The starting design is a 66-residue minibinder that lies against a UspA domain-containing protein from Sphingomonas, pairing one of its strands with a strand of the target.

Target sequence: MYKHLLLASDGTRESLVTLREGALIAKRFEATAHLLIIDPETASTRIAESHCAVERSAHSRELLDLGLSRLRQLGVKSTGELLRGEPVRLISERVGPLGIDLVVLGHRRQSFLDRWWSGANGGYIVDNVACSVLVVRDTISDEEFNCHLAAASAG

Starting design: MPSSFFDDVYYYAISAAIENGFTEEEVSSFDIIIRRYGDELRVALYDPENGNFYFVPVRSEEDAED

Predicted structure:
Amino acid sequence: MYKHLLLASDGTRESLVTLREGALIAKRFEATAHLLIIDPETASTRIAESHCAVERSAHSRELLDLGLSRLRQLGVKSTGELLRGEPVRLISERVGPLGIDLVVLGHRRQSFLDRWWSGANGGYIVDNVACSVLVVRDTISDEEFNCHLAAASAG
Amino acid sequence: MPSSFFDDVYYYAISAAIENGFTEEEVSSFDIIIRRYGDELRVALYDPENGNFYFVPVRSEEDAED
Repeated sequence: MYKHLLLASDGTRESLVTLREGALIAKRFEATAHLLIIDPETASTRIAESHCAVERSAHSRELLDLGLSRLRQLGVKSTGELLRGEPVRLISERVGPLGIDLVVLGHRRQSFLDRWWSGANGGYIVDNVACSVLVVRDTISDEEFNCHLAAASAG
Repeated sequence: MPSSFFDDVYYYAISAAIENGFTEEEVSSFDIIIRRYGDELRVALYDPENGNFYFVPVRSEEDAED
């Protein structure tokens, strides 16, 4: 059905659900996955002007590497990037050039709605992309996901 | 706190699925898929356990045009 997924995360625990279920969706459809980690510009910009800028950048890169490793363990052809800026704009700019036909987002708690769904400057993400948007409910635990990883490695 | 747009779409989709024979337990794990087609919003539910889709009926705009 879907061939090219964009899995979007801002590195919070709430958005990590996107990585887990999104990876399993990509595996089921034998689709490629592009993992996009987005650092919010406000807090990261202020920290980037301090001696902690390297530490925050390293954390975001570590999360990207972990996500790509998990996708590869599942046998999903994947790419990834780390960007800084407005989430809705960054996602919409990637959909066309990458041929994305499904954007995968997590939906839990108010903070996710404020950054990804509401589009602080531009409205709802669903109104800004020419593809489907899947909103993941937080229904799979770390333990369940690790079972899928173990099964994929054994196979 | 008022309902969000997403919550309204989600509850509409879940209600439609239950009316068409899904149990509450089944739908509790479904994801929602949304796509904008001009003035139309198309919605589907996705069952992550088996990979099946359920299309939610498209909302009518006839009453809104008058």

Binder Ile32 and Ile34 make the pairing, through backbone hydrogen bonds to target Val135 and Val133. On one side, the binder's first helix sets Phe5 and Phe6 against target Trp117. On the other, binder Tyr46 meets a target helix bearing Ile25, Arg28 and Phe29. All structures and binding outcomes here are computed predictions, with no measurements behind them. Mutations are always in the binder, and the residues they touch belong to the target. Each variant is built on the working design, meaning the best so far.

Phe6Tyr/Asp31Glu/Gly51Ala/Phe53Arg changes several parts of the interface. Phe6 rests on target His107, Trp117 and Val135, Asp31 hydrogen-bonds to the Arg137 backbone, Gly51 grazes Arg28, and Phe53 covers Met1, Tyr2 and Phe29. Following these mutations, the complex is predicted to be far less stable. The binder cannot be placed reliably, so no contacts explain the loss, though added polarity at two largely nonpolar patches may contribute.

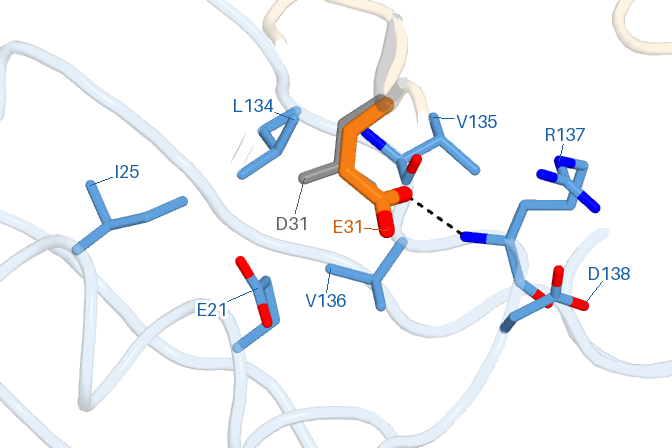
Asp31Glu is shown near target Glu21, Leu134 and Arg137, with the old side chain gray, the new one orange and target residues blue. Here and below, any dashes link polar atoms that lie close in one sampled model; the text counts only contacts that most of the models share.

Phe5Gln/Ile33Asn/Ile34Val/Tyr46His replaces the residues lying on target Trp117 and Tyr124 (Phe5), Leu134 (Ile33), Trp117 and Val126 (Ile34), and Ile25, Phe29 and Leu134 (Tyr46). After these changes, the binder is expected to bind much more loosely. No dependable pose emerges, plausibly because so much hydrophobic surface goes at once.

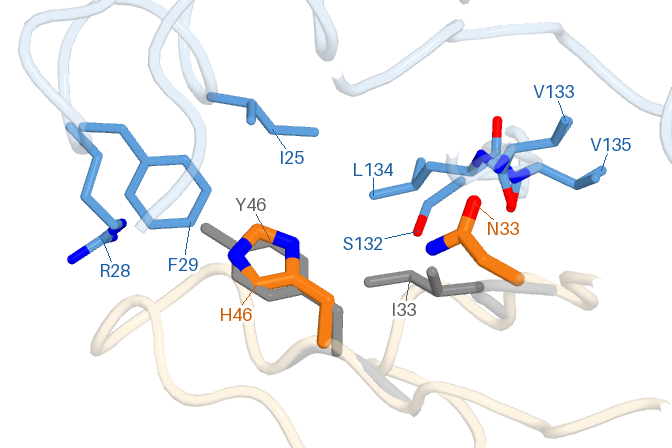
Tyr46His and Ile33Asn are laid onto the earlier pose, beside target Ile25, Phe29 and Leu134.

Asp31Gln/Arg35Leu alters the pairing strand, where Asp31 sits near the like-charged target Glu21 and Arg35 hydrogen-bonds to the backbone of Ala130. This variant is predicted to bind far less tightly than the working design. Its position on the target is uncertain, leaving the cause open.

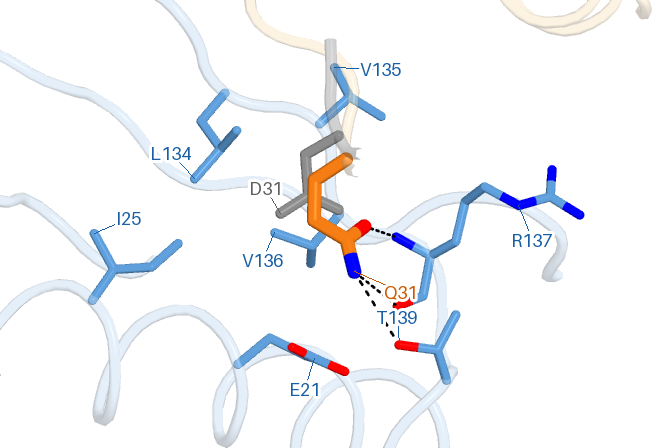
Asp31Gln is shown among target Glu21, Ile25, Leu134 and Arg137.

Ser28Gln/Ile32His changes two residues that hydrogen-bond through their backbones, Ser28 to target Arg137 and Ile32 to Val135, which it also leans on. Set against the working design, the variant is a much weaker predicted binder. Either new residue could in principle keep those bonds, but there is no trustworthy pose to show what happens.

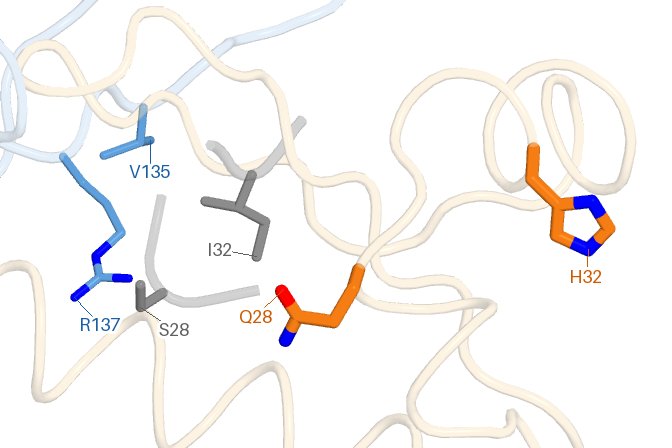
Ile32His and Ser28Gln are laid onto the earlier pose, beside target Val135 and Arg137.

Met1Gln/Phe6Met/Tyr46Trp/Phe53Tyr changes the binder's free first residue and three rings: Phe6 on target His107, Trp117 and Val135, Tyr46 hydrogen-bonded to Arg28, and Phe53 on Met1, Tyr2 and Phe29. Following these mutations, the modelled complex is less stable. Met6 loses His107, Tyr53 only brushes Tyr2, and Trp46 packs against Arg28 without a hydrogen bond. Binder Pro48 also loses its bond to Arg28, so several small losses may add up.

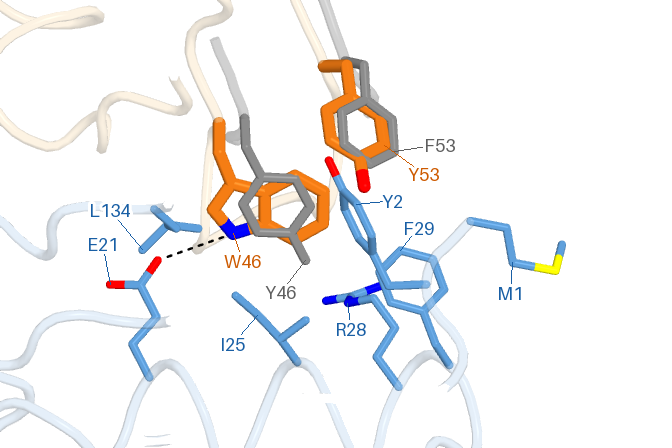
Tyr46Trp and Phe53Tyr are shown with target Tyr2, Ile25, Arg28 and Phe29.

Pro2Ala/Ala16Ser changes a residue in the opening loop and one in the first helix, neither in steady contact with the target. After these changes, the binder is predicted to bind tighter, and this becomes the working design. Ala2 just reaches target Asp114 and Ser16 has no lasting partner, so their contacts do not explain the gain.

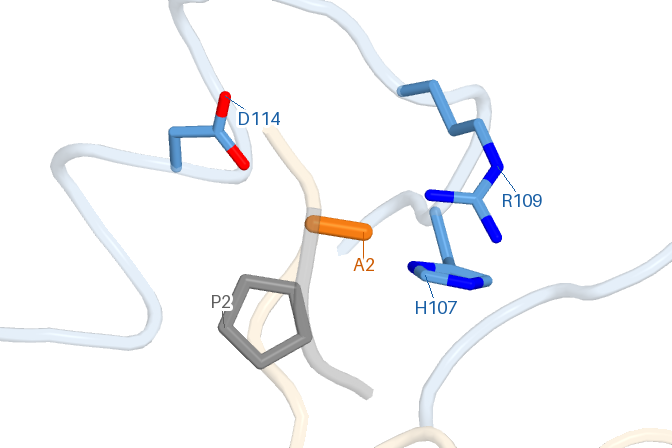
Pro2Ala is shown near target His107, Arg109 and Asp114, with the old binder laid onto the new pose.

In Asp31Asn/Ile32Leu/Ile34Phe/Ala64Glu, Asp31 starts on target Leu134 and Val136, Ile32 on Val135, and Ile34 on Trp117 and Val126, while Ala64 has no steady partner. The variant is computed to bind less tightly than the working design. Strand pairing survives and the like charge beside Glu21 is gone, but these positions no longer pack against Val136, Val135 or Trp117. The lost packing may outweigh the electrostatic relief.

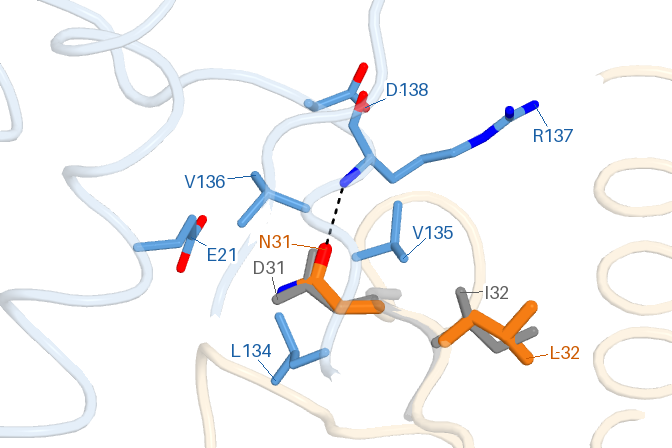
Asp31Asn and Ile32Leu are shown with target Glu21, Leu134, Val135 and Val136.

Phe6Lys/Phe53Trp replaces one ring on target Trp117 and Val135 and another on target Met1, Tyr2 and Phe29. Set against the working design, this is predicted to be a far weaker binder. No clear binding arrangement is found. Putting a charged lysine on a hydrophobic patch is a plausible cost, though the bulkier Trp53 could also matter.

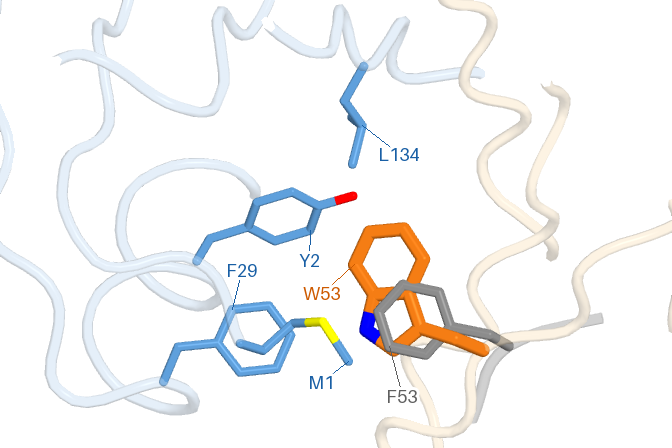
Phe53Trp is laid onto the earlier pose, beside target Met1, Tyr2, Phe29 and Leu134.

Phe6Glu/Ile34Tyr/Asn50Met/Gly51Asn changes two residues on target Trp117 and two by Arg28, which the Asn50 backbone hydrogen-bonds to and Gly51 skims. Following these mutations, the complex is expected to be less stable. Glu6 keeps Trp117 but loses Val135, which Tyr34 now reaches. Met50 leaves the target, while Asn51 settles against Arg28. The missing Phe6 ring and loop hydrogen bond may cost more than the new packing returns.

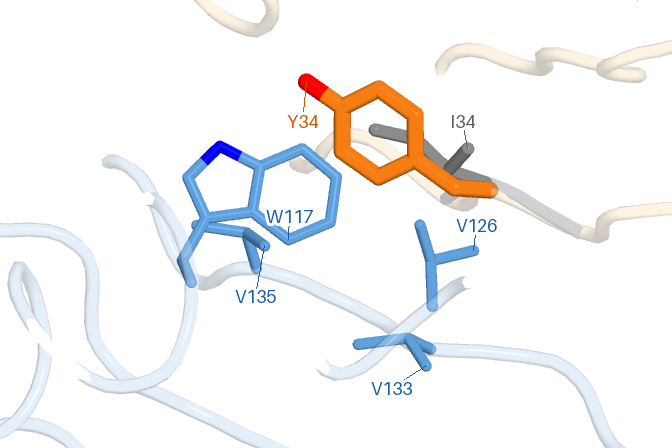
Ile34Tyr is shown with target Trp117, Val126, Val133 and Val135.

Arg35Asn/Arg36Ala/Tyr46Phe/Pro48Lys involves a set of polar contacts: Arg35 bonds to the target Ala130 backbone, Arg36 forms a salt bridge with Asp127, and Tyr46 and the Pro48 backbone bond to Arg28. After these changes, the binder is predicted to bind much more loosely. Asn35 bonds to Ser132 instead and Lys48 gains a salt bridge with Glu21, but the Asp127 bridge is gone and Phe46 has no hydroxyl for Arg28. The new polar contacts apparently do not make up for the old.

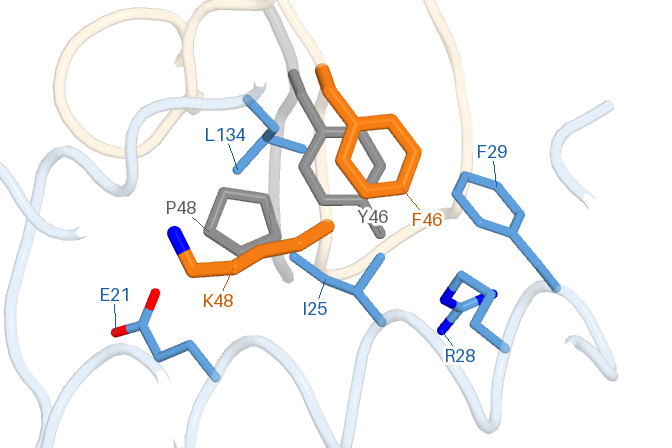
Tyr46Phe and Pro48Lys are shown with target Glu21, Ile25, Arg28 and Phe29.

Phe6Asp/Tyr46Leu changes a ring on each flank, Phe6 on target Trp117 and Val135, and Tyr46 on Ile25, Arg28 and Phe29. The modelled variant binds far less tightly than the working design. Asp6 hydrogen-bonds to Trp117 and touches Arg108, but leaves Val135 and sits near the like-charged Asp114. Leu46 reaches only Ile25. Both flanks probably suffer from having less nonpolar surface to bury.

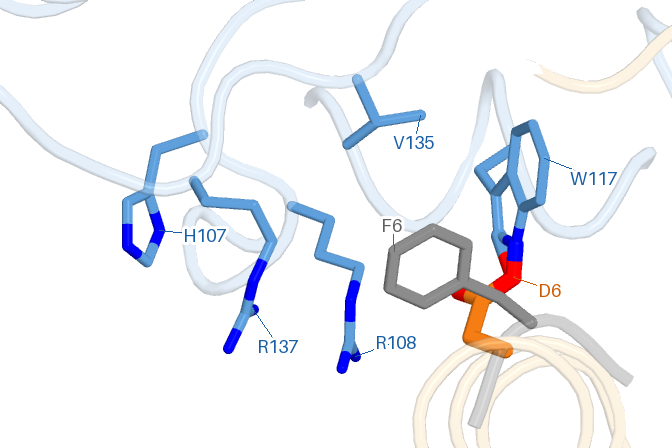
Phe6Asp is shown with target His107, Arg108, Trp117 and Val135.

Ile33Ala/Ile34Ala shortens two strand residues, Ile33 on target Leu134 and Ile34 on Trp117 and Val126. Set against the working design, the variant is a weaker predicted binder. The alanines still touch Leu134 and Trp117 and the backbone bond to Val133 holds, but position 34 loses Val126 and binder Ile32 stops packing against Val135. This suggests that the paired strand benefits from side-chain bulk as well as hydrogen bonds.

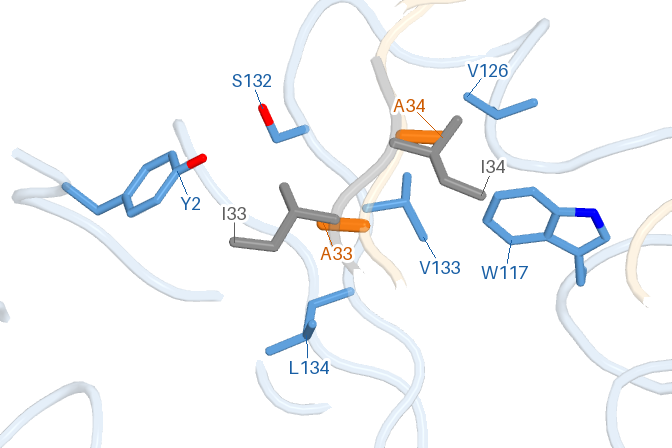
Ile33Ala and Ile34Ala are shown with target Trp117, Val126, Val133 and Leu134.

In Phe5Tyr/Phe6Trp/Tyr10Asp/Asn50Gln, both phenylalanines start on target Trp117, Tyr10 lies on Arg137, and the Asn50 backbone bonds to Arg28. Following these mutations, the computed complex is far less stable. Tyr5 adds Val126 and Trp6 adds Arg108, yet Asp10 leaves Arg137 and Gln50 only grazes Arg28. Binder Asp31 and Ile32 also lose packing, so the altered helix may be unsettling the neighbouring strand.

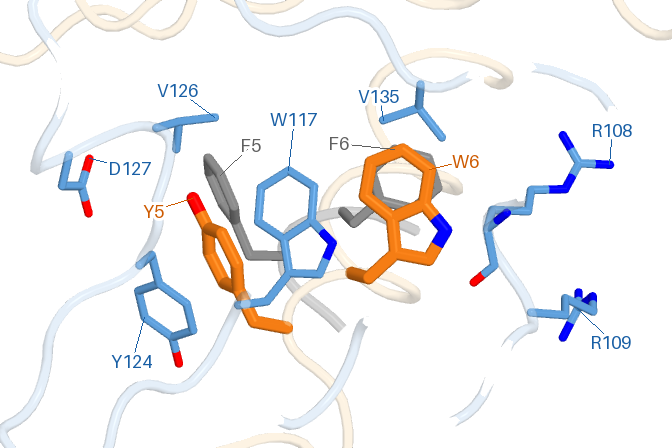
Phe6Trp and Phe5Tyr are shown with target Arg108, Trp117, Tyr124 and Val126.

Met1Asn/Asp31Tyr/Ile32Leu/Phe53Ile changes binder Met1, whose backbone now bonds to target Asp114, along with Asp31 beside Glu21, Ile32 on Val135, and Phe53 on target Met1, Tyr2 and Phe29. After these changes, the binder is predicted to bind tighter, and all four join the working design. Tyr31 gives up the bond to the Arg137 backbone, but hydrogen-bonds to Glu21 and spreads over Ile25, Leu134 and Val136. The other three positions lose contacts, while binder Ser4 gains Ser118 and Phe5 moves from Tyr124 to Gly122 and Gly123. Tyr31 is the likeliest contributor, since it trades repulsion for a hydrogen bond and offers a ring that Glu, Gln and Asn lack, but no variant isolates it.

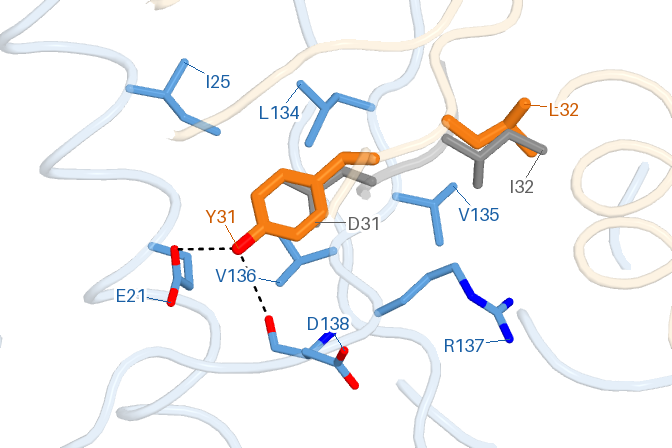
Asp31Tyr and Ile32Leu are shown with target Glu21, Ile25, Leu134, Val135 and Val136.

Glu49Asp/Asn50Pro changes two loop residues whose backbones both hydrogen-bond to target Arg28. This variant is expected to bind less tightly than the working design. Pro50 keeps its bond but Asp49 does not, and the recently gained contacts of binder Ser4 and Phe5 disappear. Proline restricts the backbone, so the loop may fit Arg28 less well.

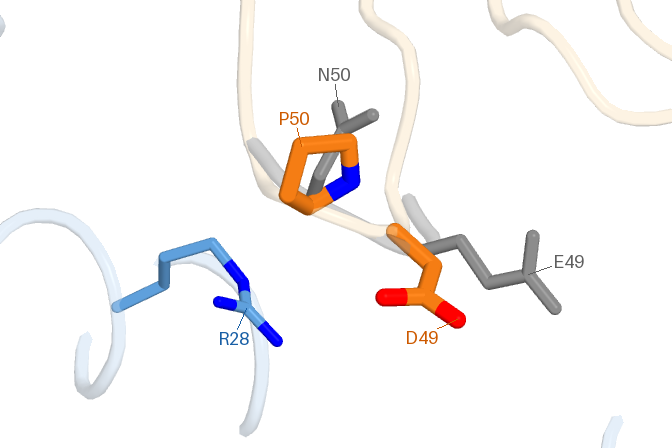
Asn50Pro and Glu49Asp are shown beside target Arg28.

Asp7Gln/Glu49Gln/Asn50Tyr/Gly51Arg changes the same loop, its neighbour Gly51, which skims target Arg28 and Phe29, and Asp7, which hydrogen-bonds to His107 and forms a salt bridge with Arg137. Set against the working design, this is a much weaker predicted binder. Gln7, Gln49 and Tyr50 make no lasting contacts, Arg51 brings a positive charge against Arg28, and binder Tyr46 loses its bond there. Disruption at both arginines probably outweighs new hydrogen bonds elsewhere to target Arg137 and Thr139.

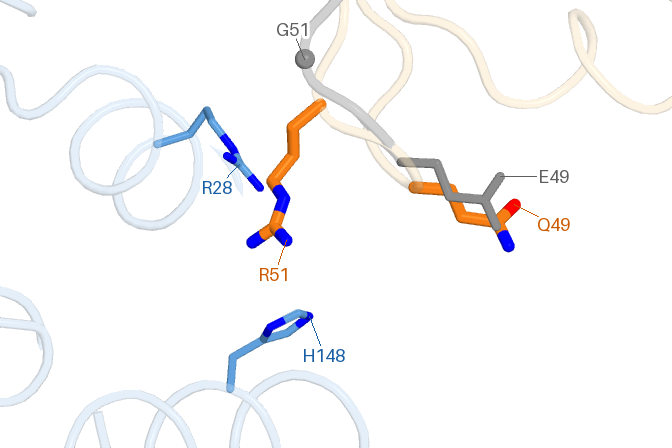
Gly51Arg and Glu49Gln are shown with target Arg28 and His148.

In Phe5Thr/Asp7Asn/Arg35Tyr/Pro48Gln, Phe5 starts on target Gly122, Gly123 and Val126, Asp7 on His107 and Arg137, Arg35 on Cys131 and Ser132, and Pro48 on Arg28. Following these mutations, the complex is predicted to be far less stable. The binder shifts, and although Gln48 keeps the backbone bond, Asn7 disengages, Thr5 only brushes Trp117, and Tyr35 just reaches Ser132. Losing both a ring and a charge may loosen the first helix.

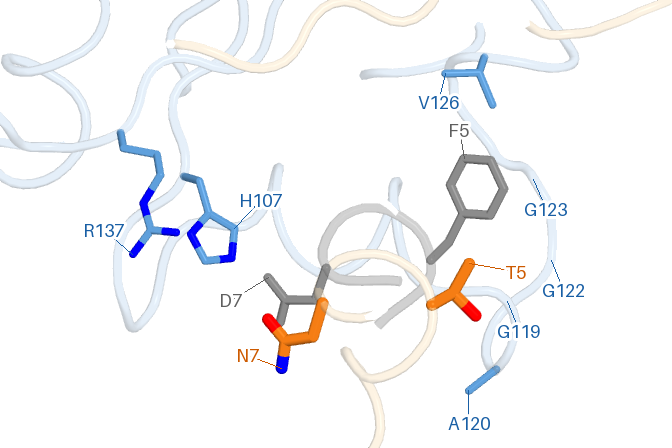
Phe5Thr and Asp7Asn are shown with target His107, Gly122, Gly123, Val126 and Arg137.

The best design overall carries Met1Asn/Pro2Ala/Ala16Ser/Asp31Tyr/Ile32Leu/Phe53Ile. It is predicted to bind far better than the start, with a confidently modelled interface.

Final design: NASSFFDDVYYYAISSAIENGFTEEEVSSFYLIIRRYGDELRVALYDPENGNIYFVPVRSEEDAED

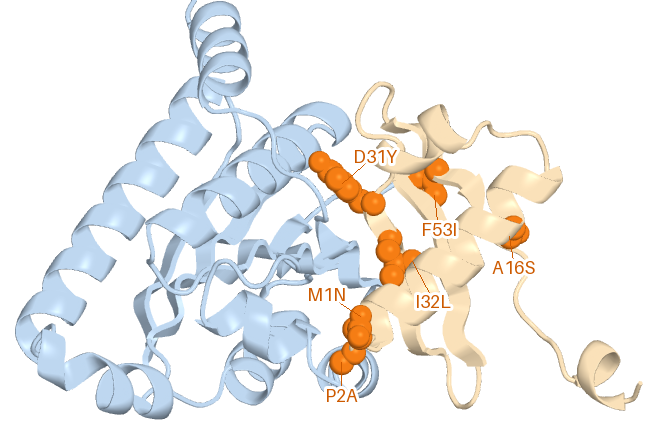
The whole final complex is shown with the target pale blue, the binder pale orange and the side chains that differ from the start as orange spheres.

The predictions favor a binder strand that pairs with target Val133 and Val135 and carries substantial aliphatic side chains: Leu or Ile at 32, and Ile at 33 and 34. At one end they favor Tyr31, whose hydroxyl suits target Glu21 and whose ring covers Ile25, Leu134 and Val136. At the other they favor Arg35 against target Cys131 and Ser132, and Arg36 opposite Asp127.

On the binder's first helix, they favor Phe5 and Phe6 over the nonpolar surface around target Trp117, Gly122 and Val126, with acidic Asp7 and aromatic Tyr10 meeting Arg137. On the opposite flank, they favor binder Tyr46 on target Ile25 and Phe29, with its hydroxyl and the backbone of loop residues 48 to 50 holding Arg28. Binder position 53 can do without its ring, at least alongside Tyr31.

Because every variant combines mutations, these preferences are inferences. With that caution, the predictions argue against charge at binder position 6, small or polar replacements for the hydrophobic anchors, reshaping the loop at target Arg28, and placing a positive charge beside that arginine.